Scientist: The target is acetolactate synthase from Gammaproteobacteria: MTNNKHNETPVAHLSLICTSNSILLERLLQIVRYRGFQVLNMSSNDLDNGDTEVNFLVKGQAKLTTLKKSLETLIDVQQCYLTDDKAKLATLLEMGFSSMNNPFIGNSAQQQAVG

The starting minibinder is: DDDYYAEPSKEEFEDKNGKKSSRFIIKRYKKDKDEPSLLEGNLEFRVKPNGRLTFDTAIQLFKYAFGLSDEEFEKLLEKNQ

Predicted complex (target, then binder):
Amino acid sequence: MTNNKHNETPVAHLSLICTSNSILLERLLQIVRYRGFQVLNMSSNDLDNGDTEVNFLVKGQAKLTTLKKSLETLIDVQQCYLTDDKAKLATLLEMGFSSMNNPFIGNSAQQQAVG
Amino acid sequence: DDDYYAEPSKEEFEDKNGKKSSRFIIKRYKKDKDEPSLLEGNLEFRVKPNGRLTFDTAIQLFKYAFGLSDEEFEKLLEKNQ
Repeated sequence: MTNNKHNETPVAHLSLICTSNSILLERLLQIVRYRGFQVLNMSSNDLDNGDTEVNFLVKGQAKLTTLKKSLETLIDVQQCYLTDDKAKLATLLEMGFSSMNNPFIGNSAQQQAVG
Repeated sequence: DDDYYAEPSKEEFEDKNGKKSSRFIIKRYKKDKDEPSLLEGNLEFRVKPNGRLTFDTAIQLFKYAFGLSDEEFEKLLEKNQ
């Protein structure tokens, strides 16, 4: 009960495939923040074909469609998928953020699944 | 309330062709709470051999994502000292 403070803002997952360049990640972060979202998690993964896969977990009260449109307008963004599926997000939060962020860091999964 | 700490780490590995790649991870989580915060943020970057992202740049992106000055970031590292 005490875990639910009044800062329960909606959370969304963004997945992008982008053309790589030296300012890509900074530009993406600028847009996410400019549109009023807080970054909770971010990952990038260089792909064999020279593109970059980028994932964000964000929260904010602004319209997600506006954020998605802003990102899709960038010439470097090839694909932009957004989900706010409550079931998928709830599963991610309960499993401790292991699905996207650090599946390869160590053998200990998220040792502190929320008790 | 705003007590966080950060754990930056860097991993390098070499494939069978001798090409080096890197993984940079900066974990951020709330210090000394009874339970983990759902607002803990991790930034992770997987960089191929011809990738231009450096560890220094990954640190700068982390500071930008969470609005940290250089001084504030250094304080987050002190948890492990």

Colleague: All structures and binding changes here are computational predictions, not observations.

Scientist: What does E35L/E40P in the binder do to the strength of the complex?

Colleague: It is predicted to weaken it greatly. Binder Glu35 has no stable target contact, and Glu40 only grazes target Leu40, yet the candidate has no reliable bound position. Proline may distort the binder strand that pairs with the target, though neither mutation is tested alone.

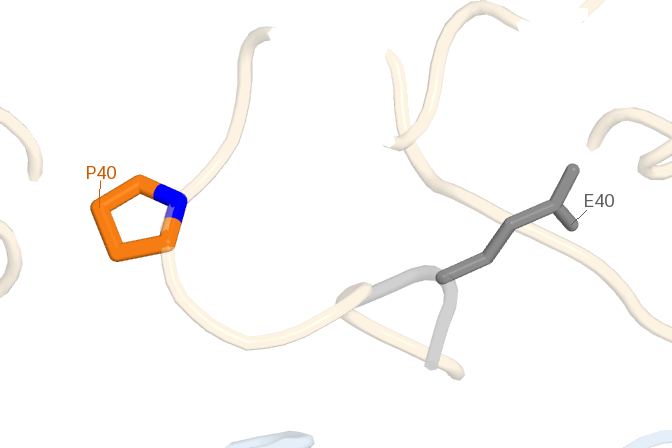
E40P on the baseline pose, with the old side chain gray, the new one orange and no target residue (otherwise blue) near enough to draw. Only one of the repeated predictions is pictured each time, with dashes for its possible hydrogen bonds; the text follows the consensus of the predictions, so the two can differ.

Scientist: I'm worried R46E/F66Y might wreck binding. Should I be?

Colleague: Yes, predicted binding is far worse, with no dependable pose. Binder Arg46 makes backbone hydrogen bonds with target Ser44 and Asp46, while binder Phe66 brushes target Val39 and Leu40. Glutamate may be unwelcome near the target's acidic Asp46 and Asp48.

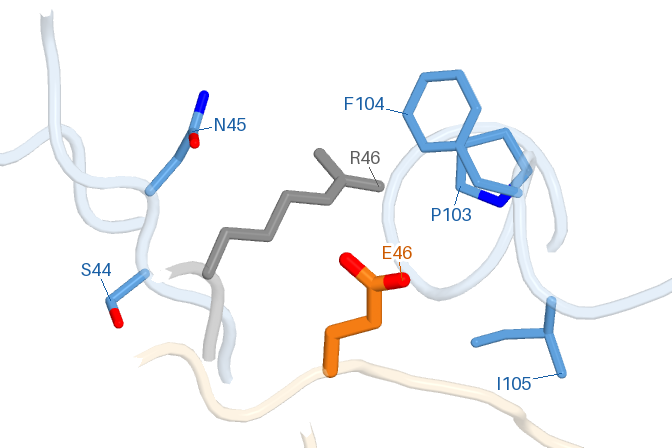
R46E on the baseline pose, near target Ser44 and Asn45.

Scientist: Would R23Q/R46M tighten or loosen the grip on the target?

Colleague: Loosen it greatly, in the prediction, leaving the pose uncertain. Binder Arg23 has no lasting contact, but Arg46 rests against target Asn45. Methionine may suit that polar neighbor poorly, though either mutation could be responsible.

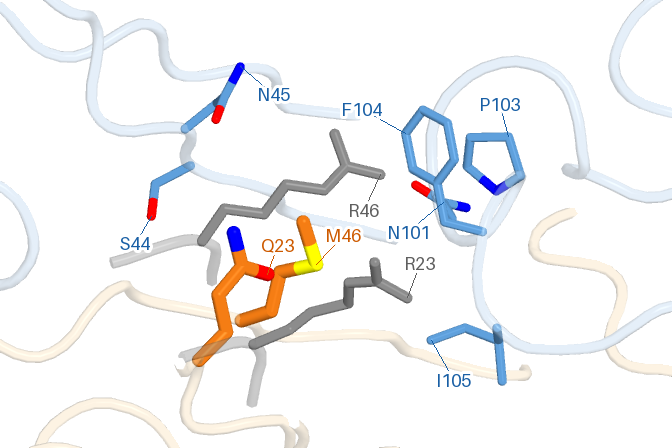
R23Q/R46M on the baseline pose, near target Ser44, Asn45 and Phe104.

Scientist: What does R23K/E44T do to the complex?

Colleague: Nothing notable is predicted, so the starting design remains the baseline. Binder Thr44 keeps glutamate's backbone bonds to target Met42 and Ser44 and adds contact with target Ser43, while binder position 23 still has no steady partner. Backbone pairing may be what counts at binder position 44.

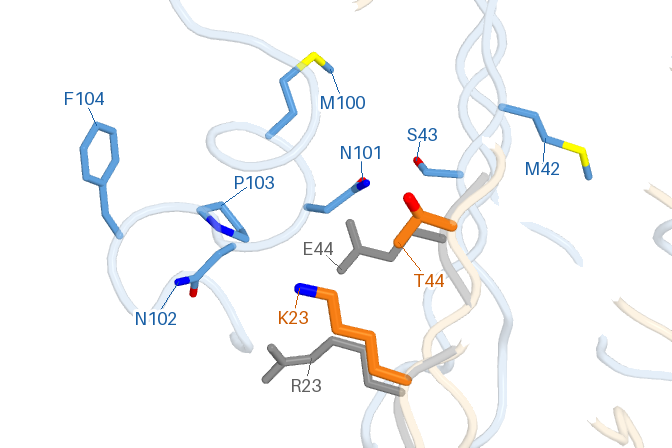
R23K/E44T near target Met42, Ser43 and Asn102.

Scientist: Should I worry about K48I/L61M?

Colleague: Yes, binding is predicted to worsen sharply, and no clear pose emerges. Binder Lys48 forms a salt bridge with target Asp48, which isoleucine cannot make. Binder Leu61 fits against Leu25, Glu26 and Leu29 on the target's helix, so either loss could matter.

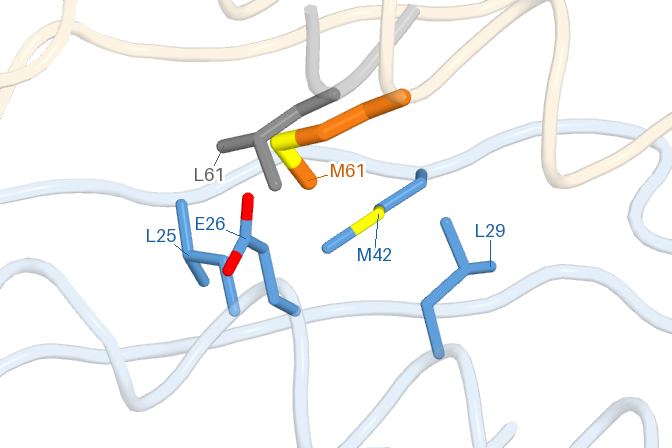
L61M near target Leu25, Glu26, Leu29 and Met42.

Scientist: Would G41L/Y64F tighten or loosen the grip?

Colleague: Loosen it, the prediction says. Binder Leu41 leans on target Leu40, which glycine hardly reaches. Binder Phe64 keeps tyrosine's contacts with target Leu29 and Gln30 and its backbone bond to target Arg33, but loses the packing against that arginine. The hydroxyl may help, although G41L clouds that inference.

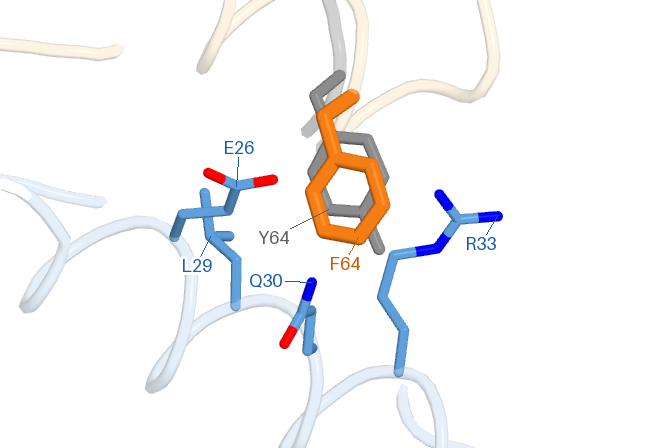
Y64F near target Leu29, Gln30 and Arg33.

Scientist: How does L43Q/A65L affect the strength of the complex?

Colleague: It should weaken it severely, and the candidate cannot be placed reliably. Binder Leu43 touches target Met42, and binder Ala65 touches target Leu29. Glutamine brings polarity to this greasy patch, and leucine may crowd the space alanine fills.

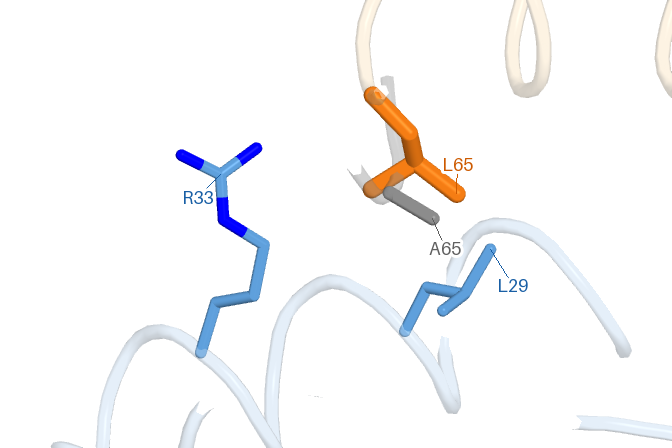
A65L on the baseline pose, near target Leu29 and Arg33.

Scientist: Could L53K/A65K wreck binding?

Colleague: Yes, a large loss is predicted, with no settled pose. Binder Leu53 and Ala65 cover target Leu25 and Leu29, respectively. Burying charged lysines against those leucines is probably costly.

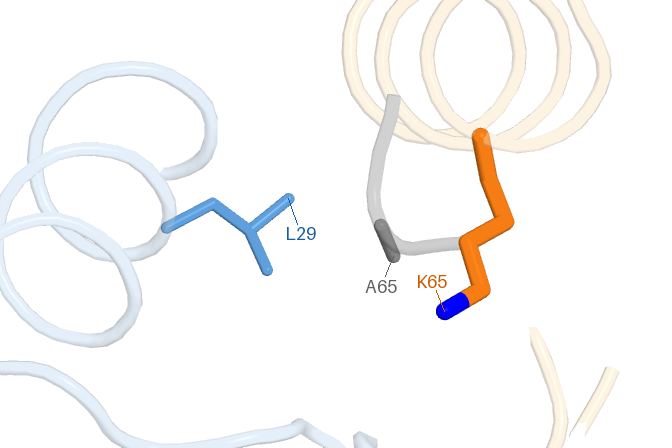
A65K on the baseline pose, near target Leu29.

Scientist: Would L43T/F66W tighten or loosen the hold?

Colleague: The modelled hold is much looser, and the placement doubtful. Threonine is shorter and more polar than binder Leu43, so it may cover target Met42 poorly. Tryptophan also adds bulk where binder Phe66 skims target Val39 and Leu40.

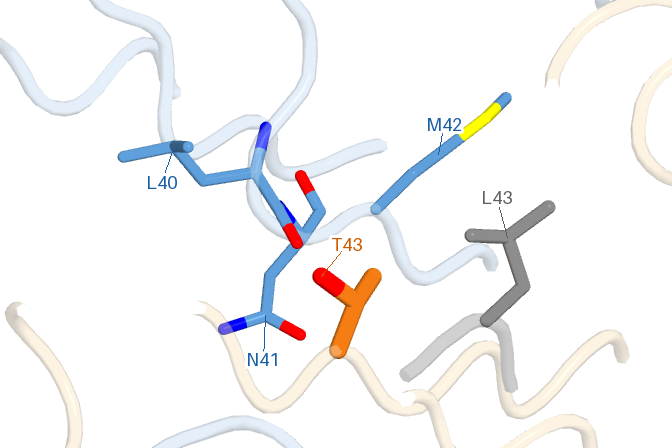
L43T on the baseline pose, near target Leu40, Asn41 and Met42.

Scientist: What does L39G/F45Y do to binding strength?

Colleague: Predicted strength drops steeply, without a trustworthy pose. Binder Leu39 only grazes target Leu40, but glycine could make the binder strand floppier. Binder Phe45 lies against target Leu25 and Met42, where an added hydroxyl may fit badly.

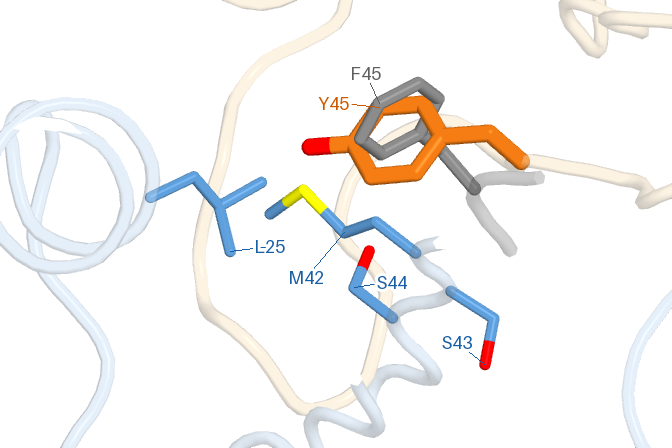
F45Y on the baseline pose, near target Leu25, Met42 and Ser44.

Scientist: I'm worried P8V/R46N might wreck binding. Should I be?

Colleague: No, it is predicted to enhance it, and this becomes the baseline. Binder Asn46 keeps arginine's backbone pairing and packing, and adds a hydrogen bond to target Asn45. The pose shifts, so binder Asn42 also pairs with target Leu40, and binder Phe45 meets target Ser44. Binder position 8 has no steady contact either way, making R46N the likelier cause, though P8V could act through the fold.

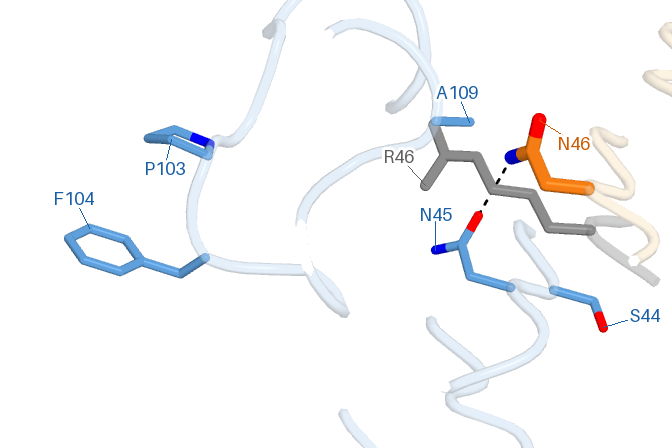
R46N near target Ser44, Asn45 and Phe104.

Scientist: Would L43H/K48M tighten or loosen that baseline's grip?

Colleague: It is expected to loosen it greatly, and the pose is unresolved. Methionine cannot keep binder Lys48's salt bridge to target Asp48, and histidine puts a polar ring where binder Leu43 meets target Met42. Both may contribute.

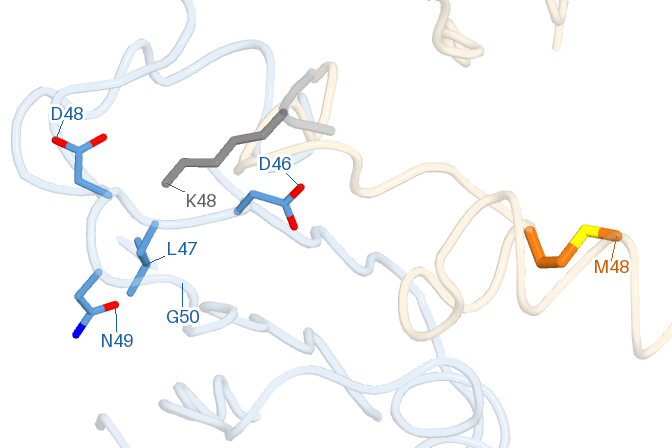
K48M on the baseline pose, near target Asp46, Leu47 and Asp48.

Scientist: What does L53F/Y64E do to the complex?

Colleague: It weakens it greatly in the prediction. Binder Phe53 still touches target Leu25, but binder Glu64 loses tyrosine's packing against target Gln30 and Arg33 and sits near target Glu26, suggesting repulsion. As the pose moves, binder Asn42 loses its bond to target Leu40, and binder Leu61 leaves target Leu29.

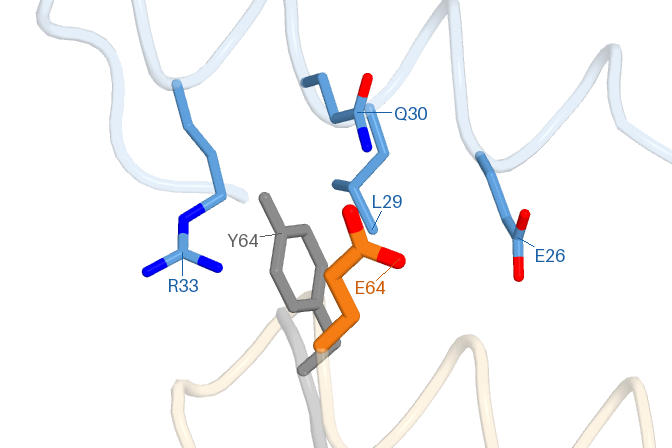
Y64E near target Glu26, Leu29, Gln30 and Arg33.

Scientist: Is K27L/N46F cause for worry?

Colleague: Yes, predicted binding is much worse. Binder position 27 stays without a steady contact. Binder Phe46 keeps the backbone pairing and touches target Asn45 and Asn102, but loses the hydrogen bond to Asn45. The pose shifts, and binder Phe45 leaves target Ser44. New contacts from binder Leu38 and Gly41 apparently fail to compensate.

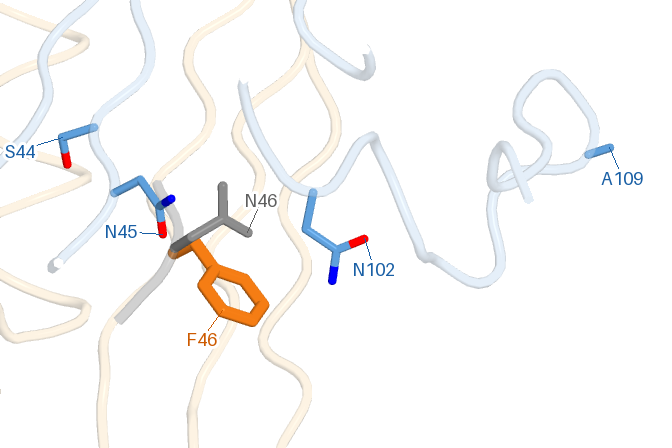
N46F near target Ser44, Asn45 and Asn102.

Scientist: Would L39D/L61R tighten or loosen the grip?

Colleague: Loosen it drastically, by prediction, with no credible pose. Binder Leu39 has no steady contact in this baseline, whereas Leu61 lies against target Leu25, Glu26 and Leu29. Arginine's charge probably suits those leucines poorly.

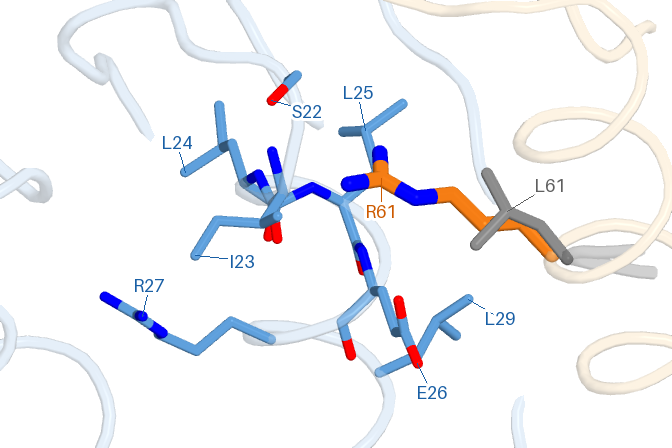
L61R on the baseline pose, near target Leu25, Glu26 and Leu29.

Scientist: What does R23T/V47H do to binding strength?

Colleague: Computed binding is far weaker, and the placement unreliable. Binder Arg23 only brushes target Ala109, as binder Val47 does target Asp46. Such faint contacts don't explain the loss.

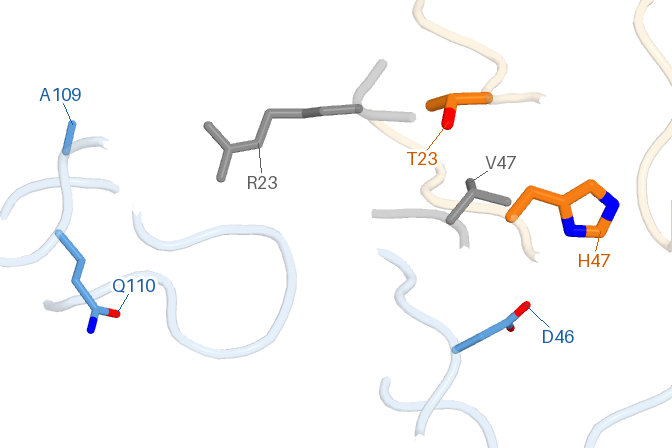
R23T/V47H near target Asp46, Ala109 and Gln110.

Scientist: Should I worry that L43M/N80G might wreck binding?

Colleague: No, predicted binding improves, and both mutations join the baseline. Binder Met43 keeps leucine's contact with target Met42 and also reaches target Leu29. Its longer, flexible, nonpolar chain plausibly fills the patch better. Binder position 80 has no stable contact before or after, but a contribution cannot be excluded.

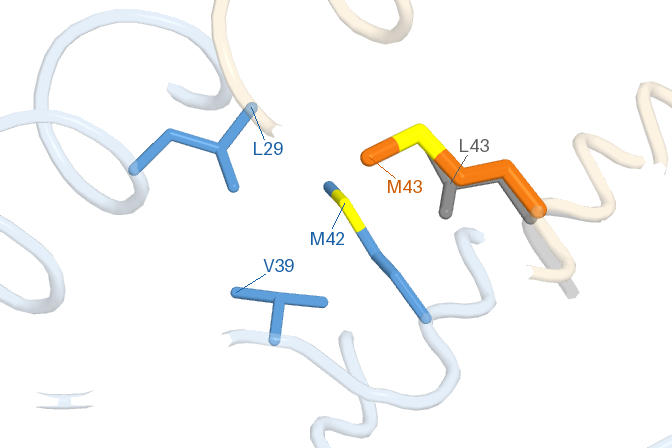
L43M near target Leu29, Val39 and Met42.

Scientist: Would E14D/F45Y tighten or loosen the hold?

Colleague: Loosen it, according to the prediction. Binder Tyr45 touches target Leu25 and Ser44 just as phenylalanine does, though the pose shifts, and binder position 14 still lacks a steady partner. The contacts give no clear reason, but both candidates carrying F45Y fare worse, suggesting the hydroxyl is unwelcome.

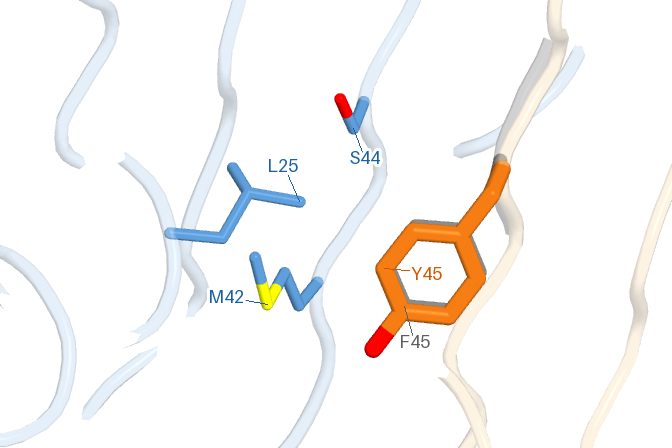
F45Y near target Leu25, Met42 and Ser44.

Scientist: What does E14L/L61K do to the strength of the complex?

Colleague: It is predicted to weaken it greatly. Binder position 14 again has no lasting contact. Binder Lys61 keeps leucine's neighbors and adds a salt bridge to target Glu26. In the shifted pose, binder Lys16 bridges to target Asp48, while binder Glu44 loses its hydrogen bond to target Ser98. The new bridges may not repay the cost of placing charge against target Leu25 and Leu29.

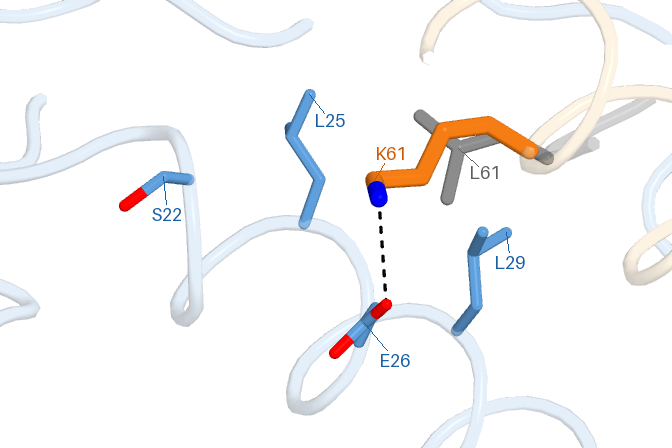
L61K near target Leu25, Glu26 and Leu29.

Scientist: Which design is best overall?

Colleague: The one carrying P8V/L43M/R46N/N80G, which has a confidently modelled interface and is predicted to bind far better than the start: DDDYYAEVSKEEFEDKNGKKSSRFIIKRYKKDKDEPSLLEGNMEFNVKPNGRLTFDTAIQLFKYAFGLSDEEFEKLLEKGQ

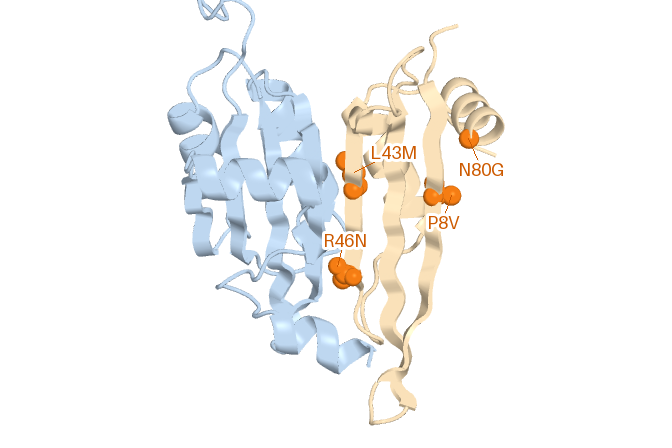
The final complex, with the target pale blue, the binder pale orange and side chains differing from the start as orange spheres.

Scientist: So what does this target want from a binder?

Colleague: The predictions favor a strand whose positions 42, 44 and 46 pair, backbone to backbone, with target Leu40, Met42, Ser44 and Asp46. Binder position 44 accepts glutamate or threonine, while 46 does best with asparagine, which can hydrogen-bond to target Asn45.

They also favor nonpolar cover for target Leu25, Leu29 and Met42, supplied by binder Met43, Phe45, Leu53 and Leu61. Around that core, binder Tyr64 lies against target Leu29, Gln30 and Arg33, and binder Lys48 offers a positive charge to target Asp48.

The binder features to avoid appear to be polar residues at 43, tyrosine at 45, charge at 53 or 61, an acid at 64, bulk at 65, loss of Lys48, and new proline or glycine in the pairing strand. Because the mutations come in pairs, each of these preferences remains an inference.